Biochemist: How does a binder cover exposed aromatic and aliphatic side chains while also satisfying the charged groups around them? That is the problem posed by this site on a TPR repeat protein from Cytophagales.

The target sequence is: MNSSRLNQLLKFLQEDPNDPFTIYALATEYKTHDASKSRMYFEKLLKDHPDYLPTYYHVAQLYMALGLKQQAEESFLKGIDLAKTQNNSLALRELQNAYNEFLFDDE

The starting minibinder, 89 residues long, is: MSDEEKLEALKKEYEERKEEALAAFAEFVKAVKEGKDRETLNALKKKTAKAAKKWKKVARKIIESAFAPDIIRDFLDIYTKIYDIMDSH

Predicted structure:
Amino acid sequence: MNSSRLNQLLKFLQEDPNDPFTIYALATEYKTHDASKSRMYFEKLLKDHPDYLPTYYHVAQLYMALGLKQQAEESFLKGIDLAKTQNNSLALRELQNAYNEFLFDDE
Amino acid sequence: MSDEEKLEALKKEYEERKEEALAAFAEFVKAVKEGKDRETLNALKKKTAKAAKKWKKVARKIIESAFAPDIIRDFLDIYTKIYDIMDSH
């Protein structure tokens, strides 16, 4: 974990507590070092910024890593629906590909 | 314009805004090395922050369009380092 980058991101969050990009950056920074904090920040995005499309791809991947298959599937499906609503064809393709991989994963 | 063409345009704008932010930051670093006064350093911090904010806006659009992990990594590495250095001076 890069503690200098983490400290700066925490300062940015203090300055703008509801900036979805900063929350997203924190969630991804913690992803490999502290799954509980990563989950906390992704779930803050789901609650406070349900239309922030990047959340759904990454939180679904985190739920898969935690063995939470039902929550992962729900996150993929919500992300796919949101990408359609936003007319975002690149994100839709990436989410559909990731969801297909999830479906073909035996466990 | 196709989504692929839109993404390529955003990537070009990303590089342009990144270069503008780095150029402003280089002016700040030079002023620090030359021992310029606080008012000058604060003005250059504001100039750098303004350019960095425009760069962040483009990075955000890219991340929202295409899940670009290399772009987010590049952006966060440099952007937070700029602020770490500016905050220490």
């Amino acid at each position: 974990m890069n503690s200098s980058r983490l400290n700066q991101l925490l300062k940015f969050l203090q300055e703008d507590p509801n900036d979805p990009f900063t929350i997203y950056a924190l969630a991804t920074e913690y992803k490999t070092h502290d799954a509980s904090k990563s989950r906390m920040y992704f779930e803050k995005l789901l609650k406070d910024h349900p239309d922030y499309l990047p959340t759904y791809y990454h939180v679904a991947q985190l739920y898969m890593a935690l063995g939470l298959k039902q929550q992962a599937e729900e996150s993929f499906l919500k992300g796919i629906d949101l990408a359609k609503t936003q007319n975002n064809s690149l994100a839709l393709r990436e989410l559909q590909n990731a969801y297909n991989e999830f479906l073909f994963d035996d466990e | 314009m196709s989504d692929e063409e839109k993404l390529e345009a955003l990537k070009k704008e990303y590089e342009e805004r990144k270069e503008e932010a780095l150029a402003a930051f280089a002016e700040f670093v030079k002023a620090v090395k030359e021992g310029k006064d606080r008012e000058t350093l604060n003005a250059l911090k504001k100039k750098t922050a303004k350019a960095a904010k425009k760069w962040k806006k483009v990075a955000r659009k890219i991340i929202e369009s295409a899940f670009a992990p290399d772009i987010i990594r590049d952006f966060l590495d440099i952007y937070t380092k700029i602020y770490d250095i500016m905050d220490s001076h």

Structural biologist: Every structure and binding outcome here is computed, with nothing measured. Changes are always in the binder, and each design is compared with its parent, the best design so far.

Biochemist: Take D77W with D87Y, in helix 3. Asp77 forms a salt bridge with target Arg5, while Asp87 pairs with target Lys11 and hydrogen-bonds to Gln8.

Structural biologist: The pair is predicted to be deleterious. Trp77 rests against Arg5, but Tyr87 finds no stable partner. Losing two salt bridges probably outweighs the added bulk, though neither change is isolated here.

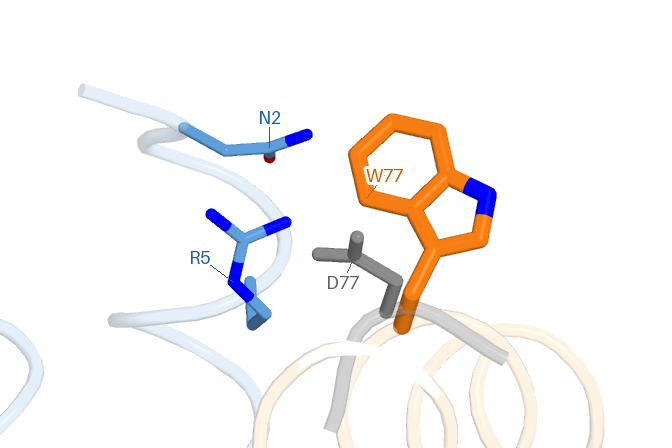
D77W beside target Asn2 and Arg5, with the old side chain gray, the new one orange and target residues blue. Throughout, dashed lines are the polar contacts of just the one model drawn; the description keeps to bonds found in a majority of the models.

Biochemist: What about I63V, in helix 2? Ile63 touches target Tyr24 and Pro54.

Structural biologist: A predicted gain, and this becomes the parent. Val63 keeps both contacts and adds target Phe21. The smaller branched side chain may let the helix settle against these rings.

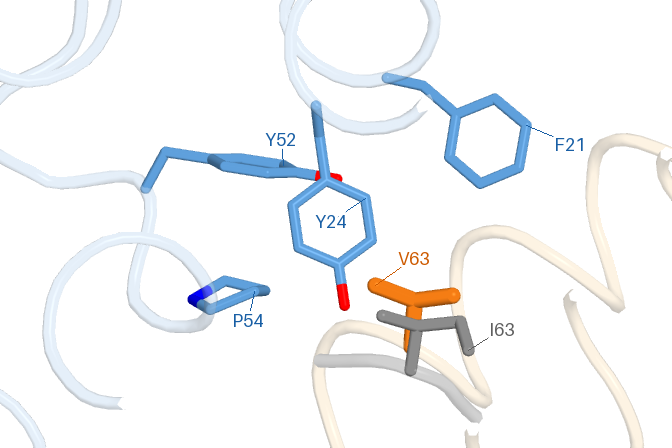
I63V among target Phe21, Tyr24, Tyr52 and Pro54.

Biochemist: Leu76, in helix 3, lies against target Ala25. How does L76E fare?

Structural biologist: It is predicted to bind more weakly. Glu76 still reaches Ala25, but a methyl group offers a carboxylate nothing in exchange for lost water, which is the likely cost.

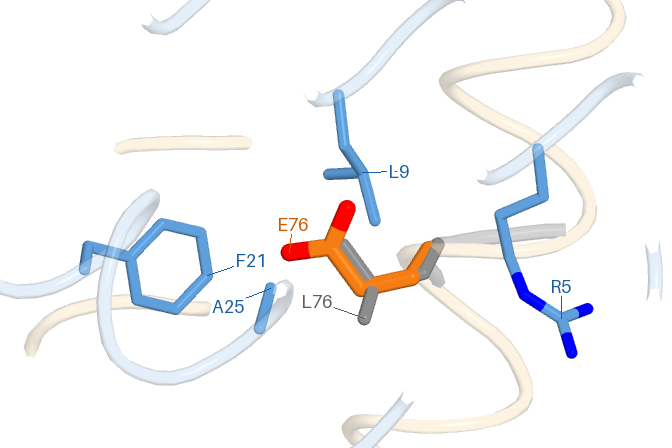
L76E with target Arg5, Leu9, Phe21 and Ala25.

Biochemist: And R60E? In the parent, Arg60 of helix 2 forms a salt bridge with target Asp19 and touches Phe21.

Structural biologist: It is predicted to bind more tightly and is carried forward. Glu60 keeps the Phe21 contact but puts its negative charge near Asp19. The contacts don't explain the gain.

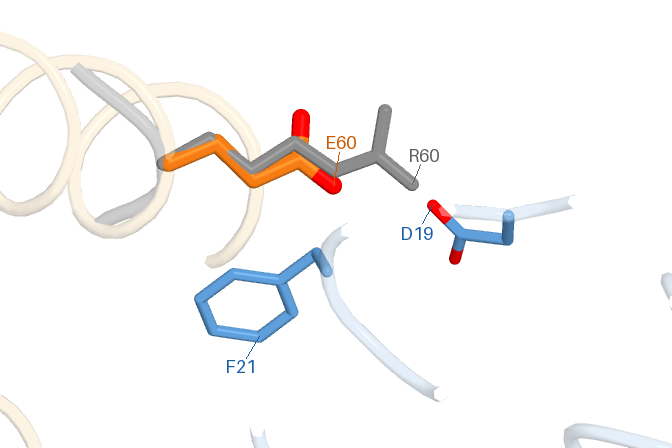
R60E near target Asp19 and Phe21.

Biochemist: In helix 1, Asp3 hydrogen-bonds to both the side chain and backbone of target Ser89 and touches Leu90. What does D3T do?

Structural biologist: It gives a predicted loss. Thr3 keeps the other contacts but lacks the bond to the target backbone, which may help anchor this end of the helix.

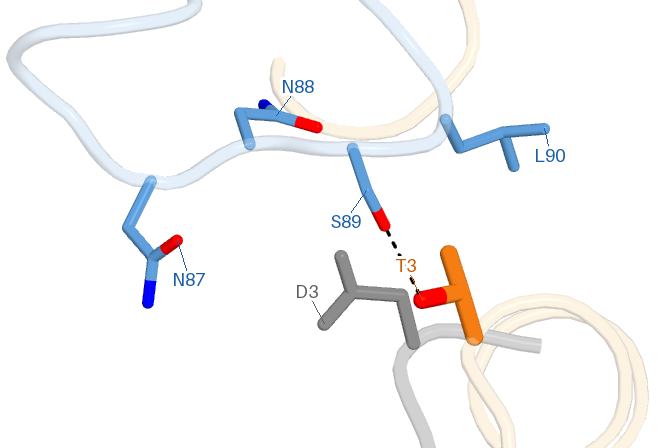
D3T beside target Asn87, Asn88, Ser89 and Leu90.

Biochemist: Consider E64Y with F67A. Glu64, in helix 2, meets target Tyr52 and Asn88. Phe67, in the following loop, sits among target Pro54, Tyr57, Ala91, Glu94 and Leu95.

Structural biologist: This is expected to be a weaker binder. Tyr64 adds target Leu53 and Pro54, but Ala67 retains only Tyr57. Emptying that largely hydrophobic pocket is a plausible cause, although the two changes can't be separated.

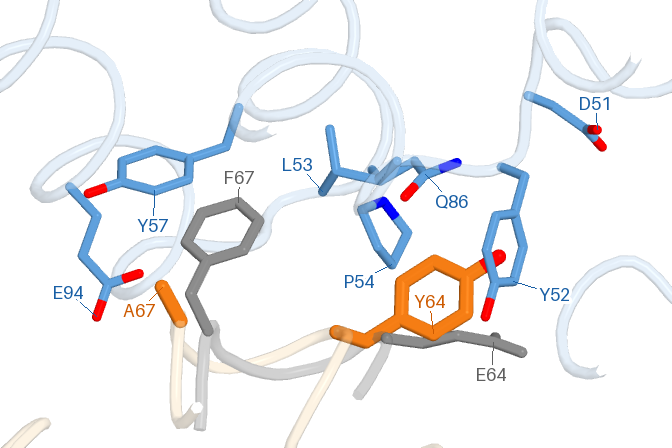
E64Y and F67A with target residues including Tyr52, Leu53, Pro54 and Tyr57.

Biochemist: Tyr79, in helix 3, leans on target Phe12. What happens with Y79L?

Structural biologist: A large predicted loss. Leu79 still touches Phe12, but packing shifts elsewhere: binder Val63 leaves target Phe21, and binder Leu76 trades target Ala25 for Arg5. Leucine may seat the helix differently in this parent.

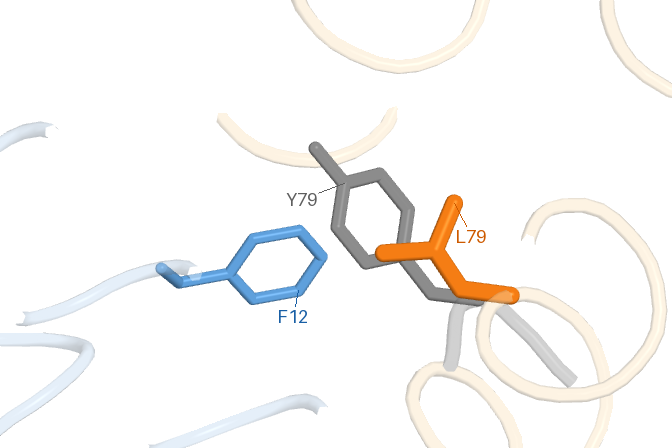
Y79L next to target Phe12.

Biochemist: How about D3L with Y83R? Asp3 has its bonds to target Ser89, and Tyr83, in helix 3, covers target Gln8 and Phe12.

Structural biologist: Together they are predicted to be deleterious. Leu3 touches target Ser89, Leu90 and Arg93 without hydrogen bonding, while Arg83 keeps Phe12 and pairs with target Glu15. That salt bridge apparently cannot repay the lost bonds and aromatic packing.

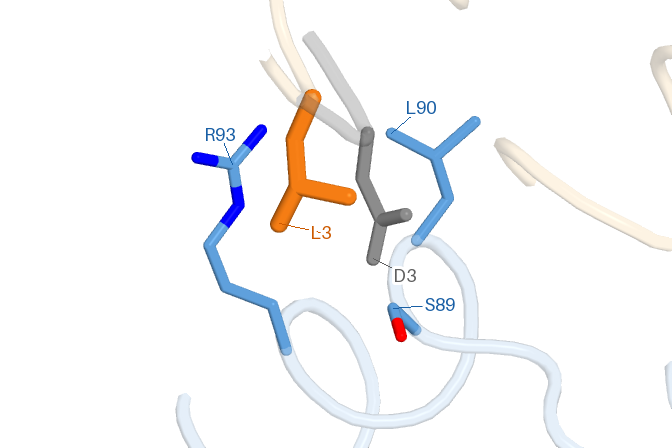
D3L near target Ser89, Leu90 and Arg93, with the old binder overlaid on the new pose.

Biochemist: And V63W with Y83A? Val63 sits against target Phe21, Tyr24 and Pro54, and Tyr83 against target Gln8 and Phe12.

Structural biologist: That design is predicted to bind far more weakly. Trp63 gives up Pro54 and hydrogen-bonds to target Tyr52, Ala83 keeps both neighbours, and binder Lys56 loses its salt bridge to target Asp19. Crowding at 63 and thinner coverage at 83 could both contribute.

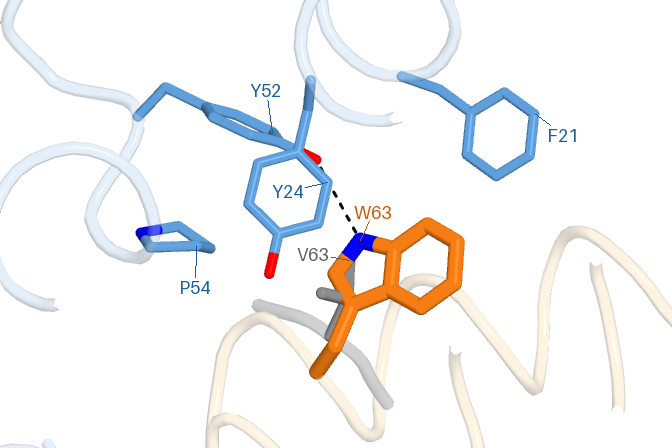
V63W among target Phe21, Tyr24, Tyr52 and Pro54.

Biochemist: Glu60 touches target Phe21 and lies near Asp19. What does E60A give?

Structural biologist: It is predicted to be neutral, so Glu60 stays. Ala60 keeps the Phe21 contact without the like-charge pairing. The earlier gain may therefore owe more to removing arginine than to adding glutamate.

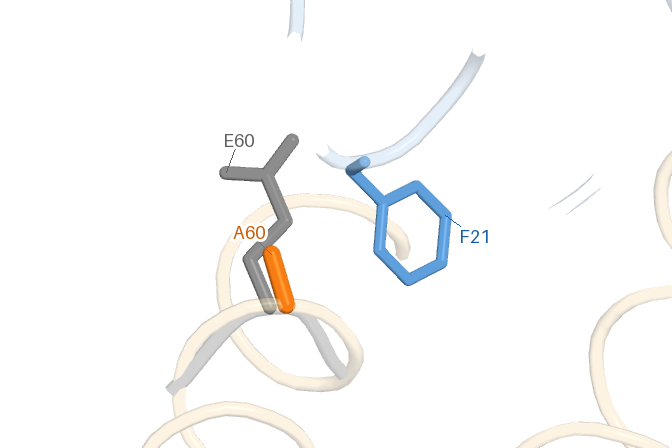
E60A beside target Phe21.

Biochemist: What of E60M, at that same spot, with T80K? Thr80, in helix 3, nestles against target Arg5, Gln8 and Leu9.

Structural biologist: The predicted loss is large. Met60 still meets target Phe21. Lys80 keeps Gln8 and hydrogen-bonds to target Ser4, but leaves Arg5 and Leu9, while binder Arg73 comes close to the like charge of Arg5. A long cation may fit poorly here, though methionine could share the blame.

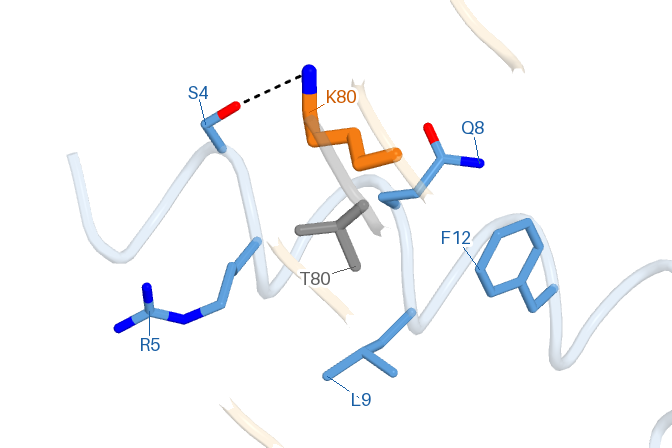
T80K with target Ser4, Arg5, Gln8, Leu9 and Phe12.

Biochemist: Now D3N with E19A, both in helix 1. Asp3 bonds to target Ser89, whereas binder Glu19 has no lasting target contact.

Structural biologist: Predicted binding is about the same. Asn3 bonds to the Ser89 side chain and the backbone of target Asn87, perhaps an even exchange. Ala19 also lacks a partner, and binder Asp87 loses its salt bridge to target Lys11.

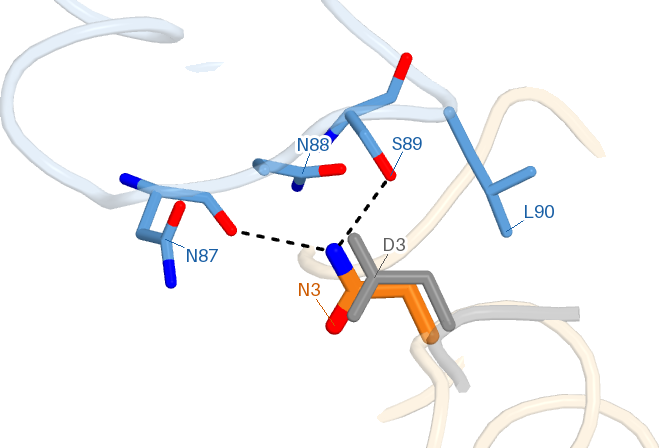
D3N beside target Asn87, Asn88, Ser89 and Leu90.

Biochemist: And D3N alone, replacing the aspartate that meets target Ser89 and Leu90?

Structural biologist: It is predicted to be neutral, and the parent keeps Asp3. Asn3 holds both partners and again reaches the backbone of target Asn87. Set beside threonine, this suggests that a bond to the backbone matters more than charge.

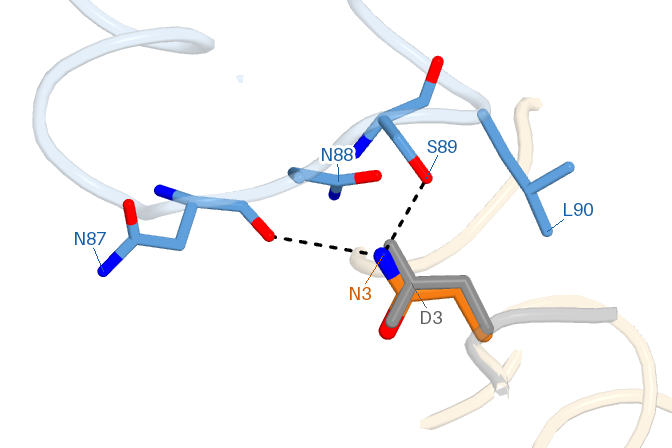
D3N alone, with target Asn87 through Leu90.

Biochemist: Suppose D3N comes with Y83F, altering the residues that face target Ser89 and target Gln8 and Phe12, respectively.

Structural biologist: Neither a gain nor a loss is predicted. Asn3 bonds as before, and Phe83 keeps both of tyrosine's contacts, so the hydroxyl appears dispensable.

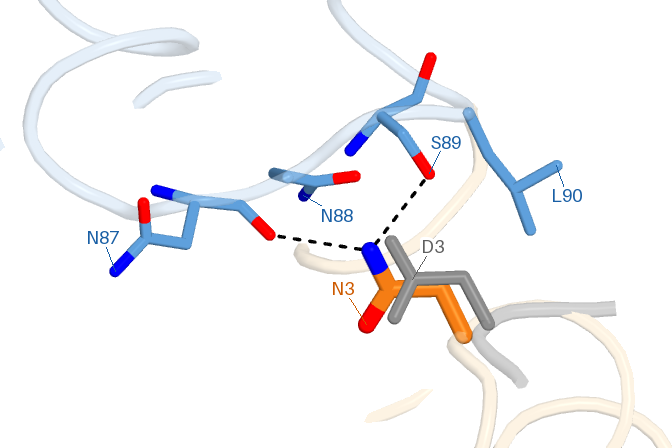
D3N from this paired design, near target Asn87 through Leu90.

Biochemist: Binder Asp87 engages target Gln8 and Lys11. What follows from D87L?

Structural biologist: A weaker binder is expected. Leu87 only grazes Gln8, and binder Ser65 loses its backbone hydrogen bond to target Asn88. This polar edge probably prefers a side chain that can accept hydrogen bonds.

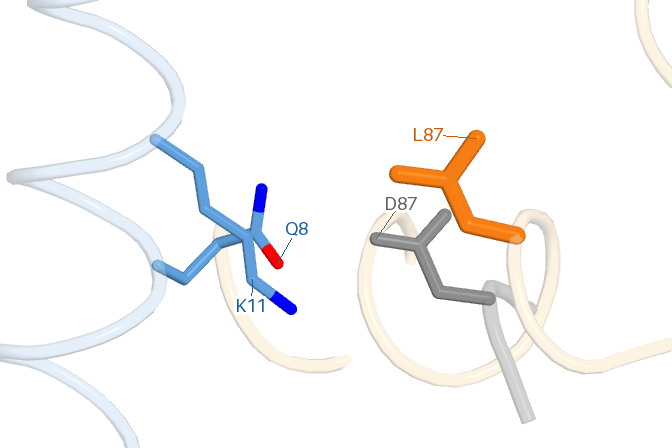
D87L near target Gln8 and Lys11.

Biochemist: How do S65L and I72F fare together? Ser65, in helix 2, has that backbone bond to target Asn88, and Ile72, in helix 3, only brushes target Tyr24 in this parent.

Structural biologist: They are predicted to be beneficial, and both pass into the parent. Leu65 keeps the bond and adds target Leu90, while Phe72 spreads across target Phe21, Tyr24, Ala25 and Thr28. Each plausibly buries more nonpolar surface, so neither gets sole credit.

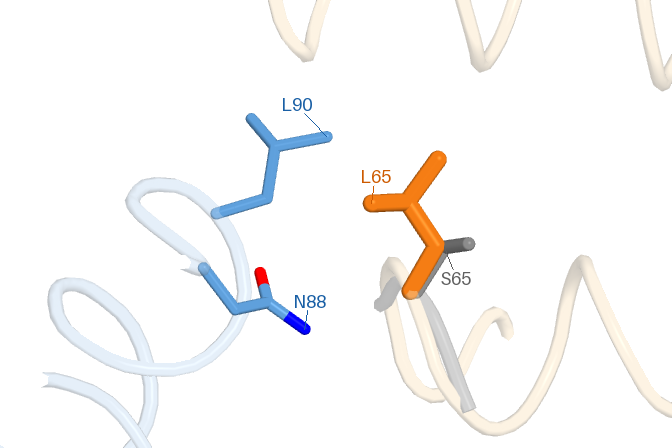
S65L beside target Asn88 and Leu90.

Biochemist: Lys56, in helix 2, pairs with target Asp19 and lies along Phe21. What about K56R?

Structural biologist: It is predicted to be neutral, so lysine remains. Arg56 preserves both interactions and adds a hydrogen bond to target Thr22. Either long cation seems to serve.

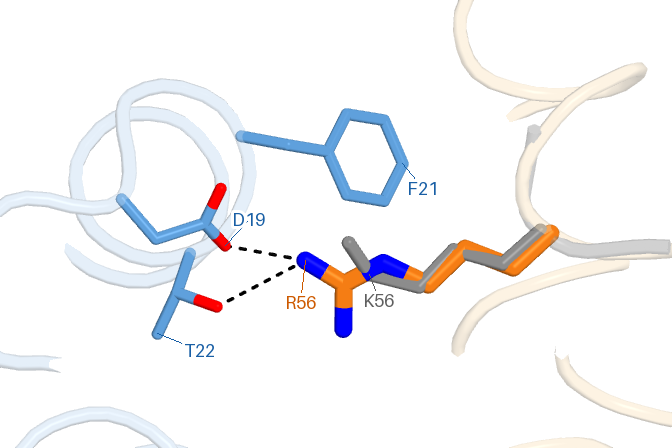
K56R with target Asp19, Phe21 and Thr22.

Biochemist: What does Y79I do, where Tyr79 meets target Phe12?

Structural biologist: Predicted binding is essentially unchanged, and Tyr79 stays. Ile79 touches Phe12 without the rearrangements seen with leucine, so a ring isn't essential here. Both side-chain shape and parent differ, and the Phe12 contact alone doesn't explain the contrast.

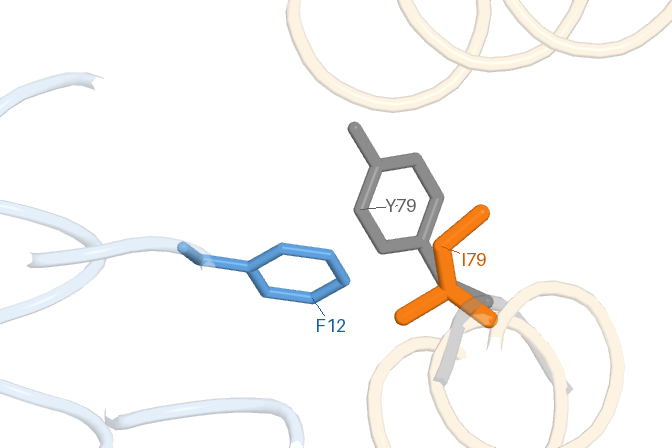
Y79I next to target Phe12.

Biochemist: And L7A with F72D? Leu7, in helix 1, rests on target Leu90, and Phe72 covers target Phe21, Tyr24, Ala25 and Thr28.

Structural biologist: That is a predicted loss. Ala7 scarcely reaches Leu90, Asp72 has no stable partner, and binder Phe67 slips off target Pro54 and Leu95. Both changes remove hydrophobic packing, so either could be responsible.

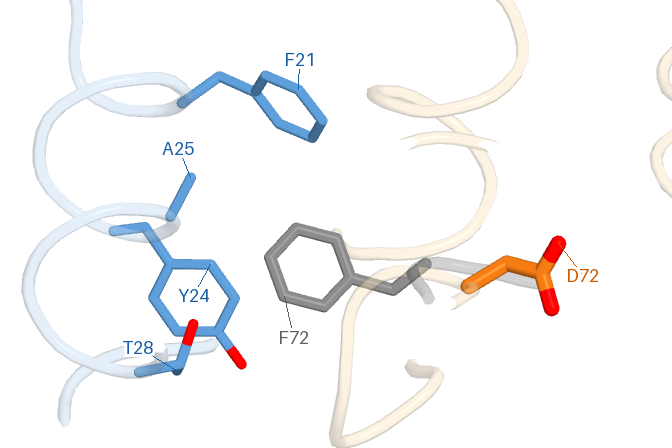
F72D with target Phe21, Tyr24, Ala25 and Thr28.

Biochemist: Which design comes out best overall?

Structural biologist: The one carrying I63V, R60E, S65L and I72F. It is predicted to bind far more tightly than the start, and its interface is modelled with confidence.

Its sequence is: MSDEEKLEALKKEYEERKEEALAAFAEFVKAVKEGKDRETLNALKKKTAKAAKKWKKVAEKIVELAFAPDIFRDFLDIYTKIYDIMDSH

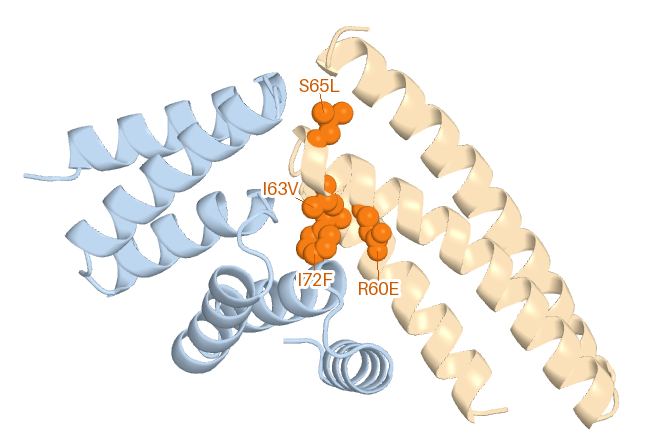
The whole final complex, with the target pale blue, the binder pale orange and side chains that differ from the start as orange spheres.

Biochemist: So what does this target want from a binder?

Structural biologist: The predictions favor a hydrophobic centre with carefully matched sizes. That means a compact valine at 63 and phenylalanine at 72 over target Phe21 and Tyr24, Leu76 on target Ala25, Leu7 and Leu65 on target Leu90, and Phe67 in the pocket by target Pro54 and Leu95. Against target Phe12, they accept tyrosine or phenylalanine at 83, and tyrosine or, in the best design, isoleucine at 79.

Around that centre they favor polar partners: aspartate or asparagine at 3 for target Ser89, lysine or arginine at 56 for target Asp19, and aspartates at 77 and 87 for target Arg5 and Lys11. Position 60 takes glutamate or alanine.

They disfavor threonine at 3, arginine at 60, glutamate at 76, and leucine at 79 or 87. On the evidence of paired changes only, they also argue against bulk at 63, alanine at 67, an acid at 72 and lysine in place of the small Thr80.